# Antibody Fv variants against a YolD-like family protein

Target, a YolD-like family protein from Flavobacteriales: MKTTTLAGTPTLIQKEDIPNLRFPKEPLQRSKDEQSILRKTLRDSMVLGNIHHRKIRIVFQDEEGIKEVRTTIWAADDRFIVLKKGVSIPVDRVVEITF

Starting Fv, numbered sequentially along each chain: VH: EVQLVQSGAEVKKPGSSVKVSCKASGYTFTDSVIHWVRQAPGQGLEWIGEIIVEDDEIKYNQKFKDRATLTVDKSTSTAYMELSSLRSEDTAVYYCAREPELIEYLALDVWGQGTLVTVSS VL: DIQMTQSPSSVSASVGDRVTITCKASQSIRNFLAWYQQKPGKSPKLLIYKTGNLQSGVPSRFSDSGSGTDFTLTISSLQPEDFATYFCQQIFDLPYTFGGGTKVEIK

All structures and binding effects described here are computed predictions, not measurements.

## VH E101N

Problem: What happens when a glutamate in CDR-H3 becomes a shorter, neutral asparagine?

Solution: VH E101N is predicted to strengthen binding and becomes the incumbent, the design on which the next change is made. Both residues lie against target K55, but glutamate hydrogen-bonds to its backbone through the main chain, whereas asparagine uses its side chain, which may seat the loop better. VH I52 also meets target H53, and VH K59 bonds to the backbone of target H52, although it nears the like-charged target R54.

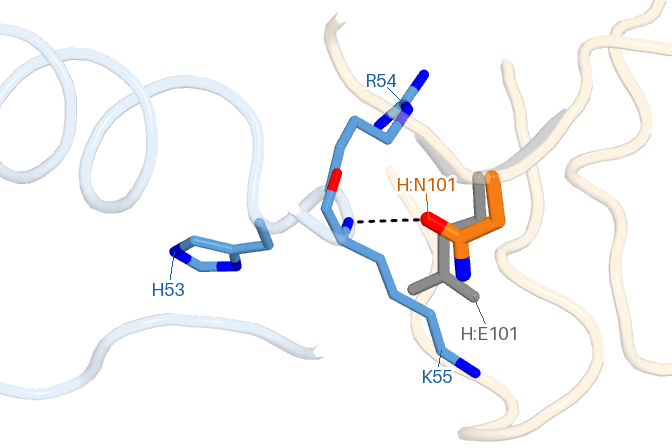
VH E101N, with the old side chain gray, the new one orange, and target H53, R54 and K55 blue. Throughout, dashed lines are the polar contacts of just the one model drawn; the description keeps to bonds found in a majority of the models.

## VH L102T

Problem: How does a small, polar threonine compare with this CDR-H3 leucine?

Solution: With VH L102T, computed binding goes down sharply. Leucine rests against target K55 and R70, probably along their hydrocarbon stems, which threonine may cover poorly. The variant cannot be placed reliably, so its contacts are unknown.

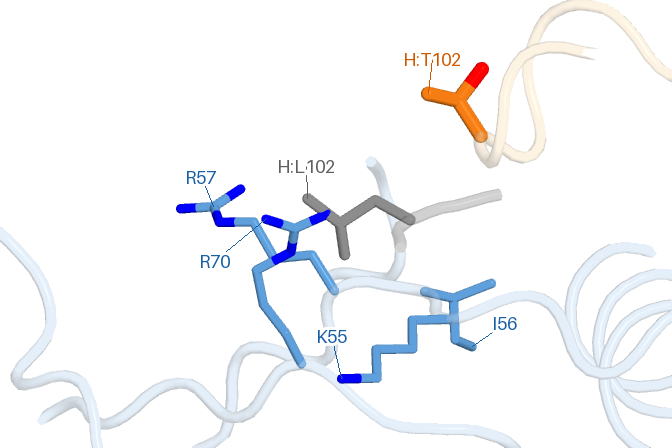
VH L102T beside target K55, I56, R57 and R70.

## VL F92Y

Problem: What does adding a hydroxyl to this CDR-L3 ring do?

Solution: VL F92Y ranks about the same, and the incumbent stays. Tyrosine keeps the main-chain hydrogen bond to target H52 and adds contact with target L48, without evident benefit.

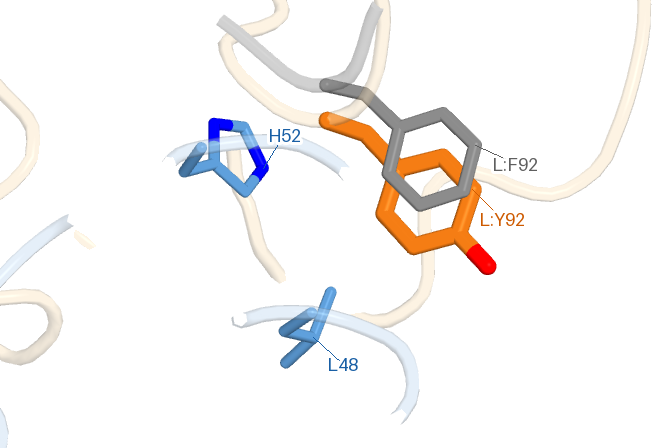
VL F92Y near target L48 and H52.

## VH V33K

Problem: How does lysine fare in place of this CDR-H1 valine?

Solution: VH V33K is computed to be highly unfavorable. Valine sits against target R54, where a long, positive side chain could bring crowding and repulsion. No dependable structure emerges to confirm this.

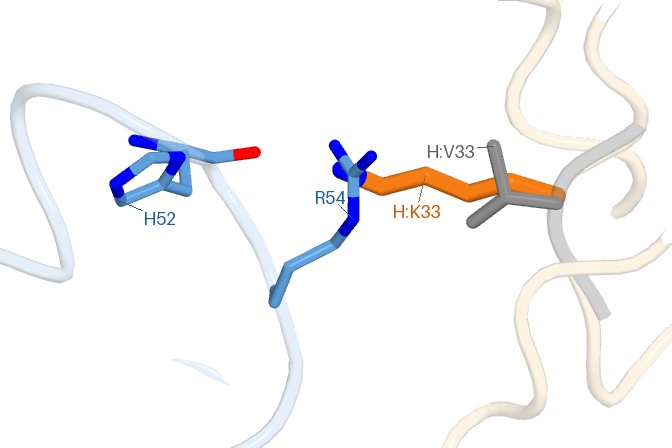
VH V33K overlaid on the earlier pose, with target H52 and R54.

## VL Y96F

Problem: What follows from removing the hydroxyl of this CDR-L3 tyrosine?

Solution: VL Y96F ranks far worse, and its binding geometry is uncertain. The incumbent's tyrosine leans on target H52, as phenylalanine could too, so that contact does not explain the loss.

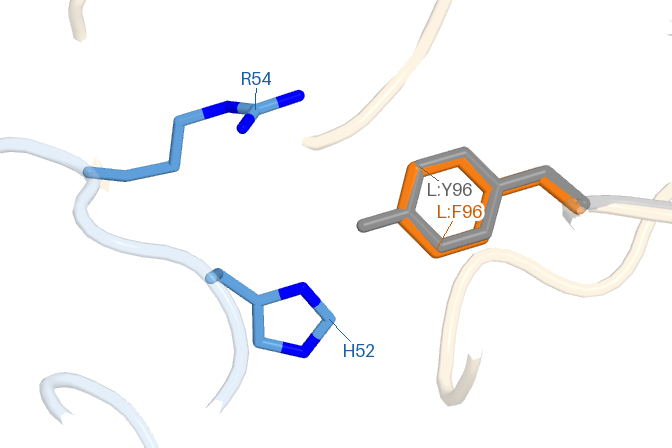
VL Y96F superimposed on the earlier pose, beside target H52 and R54.

## VH L102F

Problem: How does an aromatic ring compare with leucine at VH 102?

Solution: VH L102F is predicted to weaken binding greatly. It yields no trustworthy placement to compare with leucine's packing on target K55 and R70. Taken with threonine, this suggests that size and shape matter beyond hydrophobicity alone.

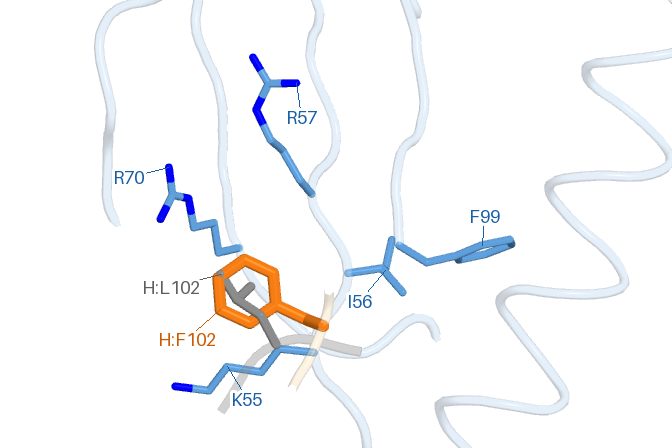
VH L102F among target K55, I56, R57, R70 and F99.

## VH N101H

Problem: What if histidine replaces the CDR-H3 asparagine?

Solution: The modelled interaction gets much weaker with VH N101H. A bulkier ring may be unable to reproduce asparagine's bond to the backbone of target K55, though the new contacts are unresolved.

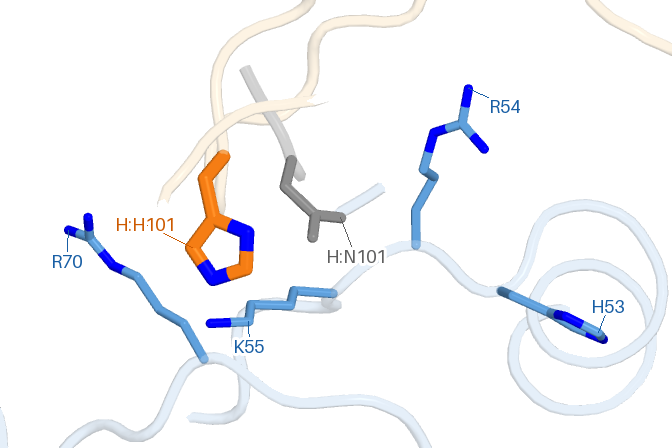
VH N101H laid onto the earlier pose, with target H53, R54, K55 and R70.

## VH L106F

Problem: Farther along CDR-H3, what does exchanging leucine for phenylalanine do?

Solution: VH L106F sends computed binding steeply down. Leucine fits against target H52 and R54, and a rigid ring might crowd them. Without a reliable model of the variant, that remains an inference.

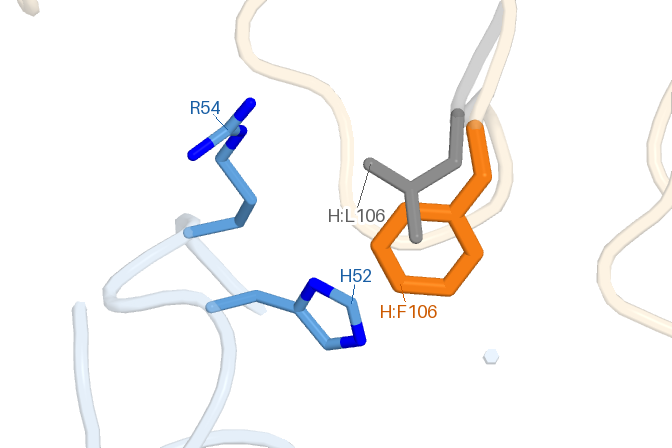
VH L106F mapped onto the earlier pose, near target H52 and R54.

## VL F32V

Problem: What happens when a CDR-L1 phenylalanine becomes a compact valine?

Solution: VL F32V ranks far better and joins VH E101N in the incumbent. Valine still touches target L48, and VL R30 now reaches target V47, so the smaller residue may let the loop settle against the helix. The predicted gain comes despite losing the VH D55 salt bridge to target K84, VH L106 packing on target R54, and the VL K50 bond to the backbone of target F99.

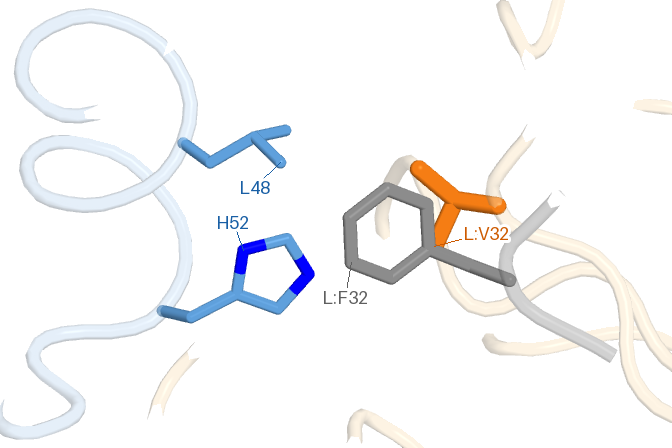
VL F32V beside target L48 and H52.

## VL F92Y with VL V32

Problem: How does tyrosine at VL 92 fare in this new setting?

Solution: VL F92Y again leaves computed binding essentially level and is not kept. Both rings now contact target L48, and tyrosine's added main-chain bond to target H52 brings no clear advantage.

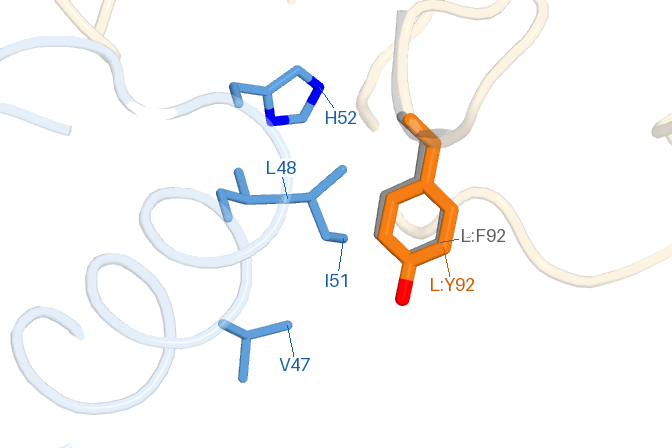
VL F92Y with target V47, L48, I51 and H52.

## VH N101Q

Problem: What does lengthening the amide side chain at VH 101 do?

Solution: VH N101Q is computed to be strongly unfavorable. Glutamine lies against target K55 but bonds to its backbone through the main chain, suggesting that the longer amide misses asparagine's position. VL F92 gains a backbone bond to target H52, while VH K59 loses its bond there and its proximity to target R54. VH E99 also stops packing against that arginine.

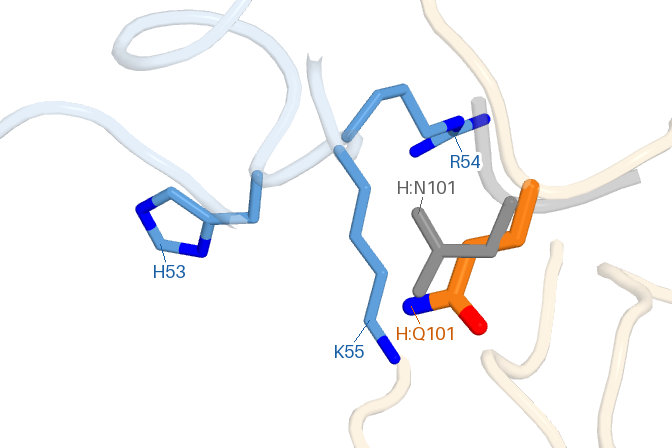
VH N101Q next to target H53, R54 and K55.

## VH E99M

Problem: How does methionine compare with this CDR-H3 glutamate?

Solution: VH E99M makes the modelled interaction much weaker. Glutamate packs against target R54 and forms a salt bridge with it, whereas neutral methionine only grazes it, making the lost charge pair a likely cause. VL Y96 gains a hydrogen bond to target H52, but packing is lost between VH I52 and target H53, and between VL R30 and target V47.

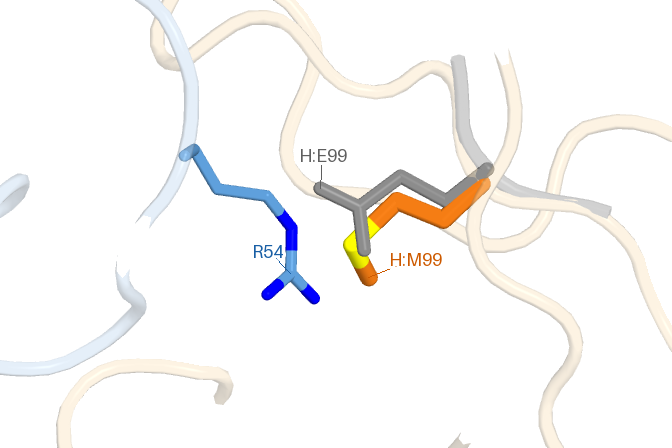
VH E99M and target R54.

## VH V33T

Problem: What if threonine, similar in shape, replaces valine at VH 33?

Solution: VH V33T ranks far worse, with no well-defined complex. Trading a methyl for a hydroxyl may spoil valine's packing on target R54. Like lysine, threonine points to a preference for a nonpolar residue here.

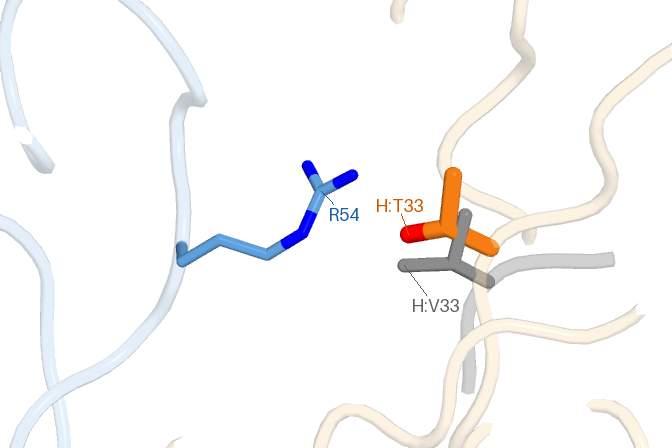
VH V33T alongside target R54.

## VH N101S

Problem: How does a short hydroxyl side chain perform at VH 101?

Solution: Computed binding falls markedly with VH N101S. A bond between backbones replaces asparagine's side-chain bond to target K55. Glutamate and glutamine bond this way too, so asparagine's particular reach and geometry appear to matter.

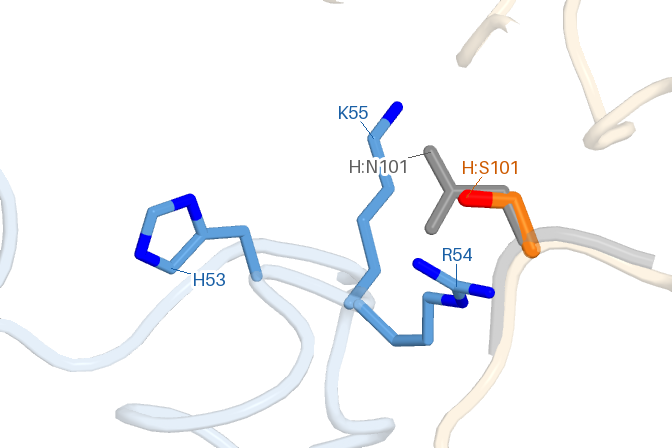
VH N101S near target H53, R54 and K55.

## VL I91S

Problem: What happens when a CDR-L3 isoleucine becomes serine?

Solution: VL I91S is computed to be favorable and enters the incumbent. Either residue bonds to target H52 through its main chain. With serine, VL F92 gains a backbone bond to that histidine and VL Y96 hydrogen-bonds to target R54, perhaps because reduced bulk lets the loop adjust.

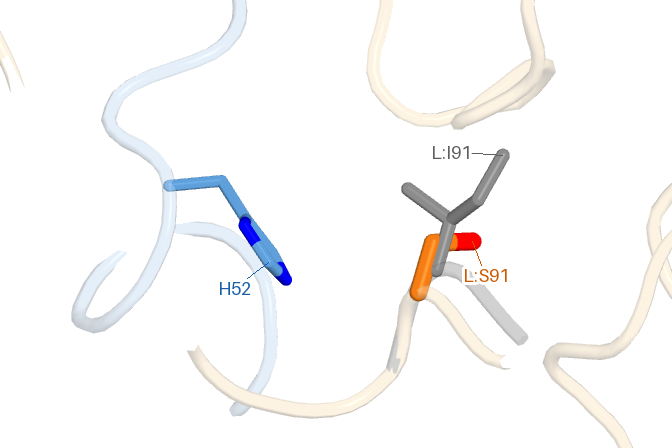
VL I91S beside target H52.

## VH E101N, VL F32V and VL I91S

The best design carries these three changes and ranks far better than the start.

Its sequence: VH: EVQLVQSGAEVKKPGSSVKVSCKASGYTFTDSVIHWVRQAPGQGLEWIGEIIVEDDEIKYNQKFKDRATLTVDKSTSTAYMELSSLRSEDTAVYYCAREPNLIEYLALDVWGQGTLVTVSS VL: DIQMTQSPSSVSASVGDRVTITCKASQSIRNVLAWYQQKPGKSPKLLIYKTGNLQSGVPSRFSDSGSGTDFTLTISSLQPEDFATYFCQQSFDLPYTFGGGTKVEIK

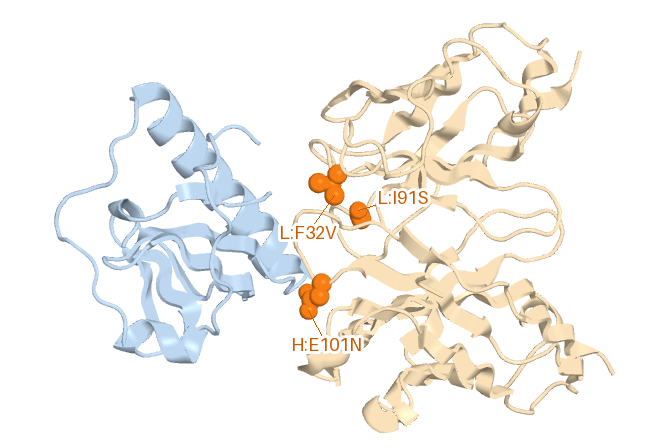
The final complex, with the target pale blue, the binder pale orange and the changed side chains as orange spheres.

## What does this target want from a binder?

The predictions favor an interface centered on the target loop from H52 to K55. Acidic side chains meet its positive charges: VH E50 and E99 pair with target R54, and VH E54 with target K55. Asparagine is preferred at VH 101, where it reaches the target backbone, and tyrosine at VL 96, which in the best design bonds to target H52 and R54.

Aliphatic residues supply much of the packing: VH V33 on target R54, VH L102 on target K55 and R70, VH I103 on target L48, R54, I56 and F99, and VH L106 on target L48 and H52. Near the target helix, the models favor a compact valine at VL 32 and serine at VL 91, while VL 92 accepts phenylalanine or tyrosine.

The predictions argue against methionine in place of VH E99, polar residues at VH 33, threonine at VH 102, phenylalanine at VH 102, VH 106 or VL 96, and every tested alternative to VH N101.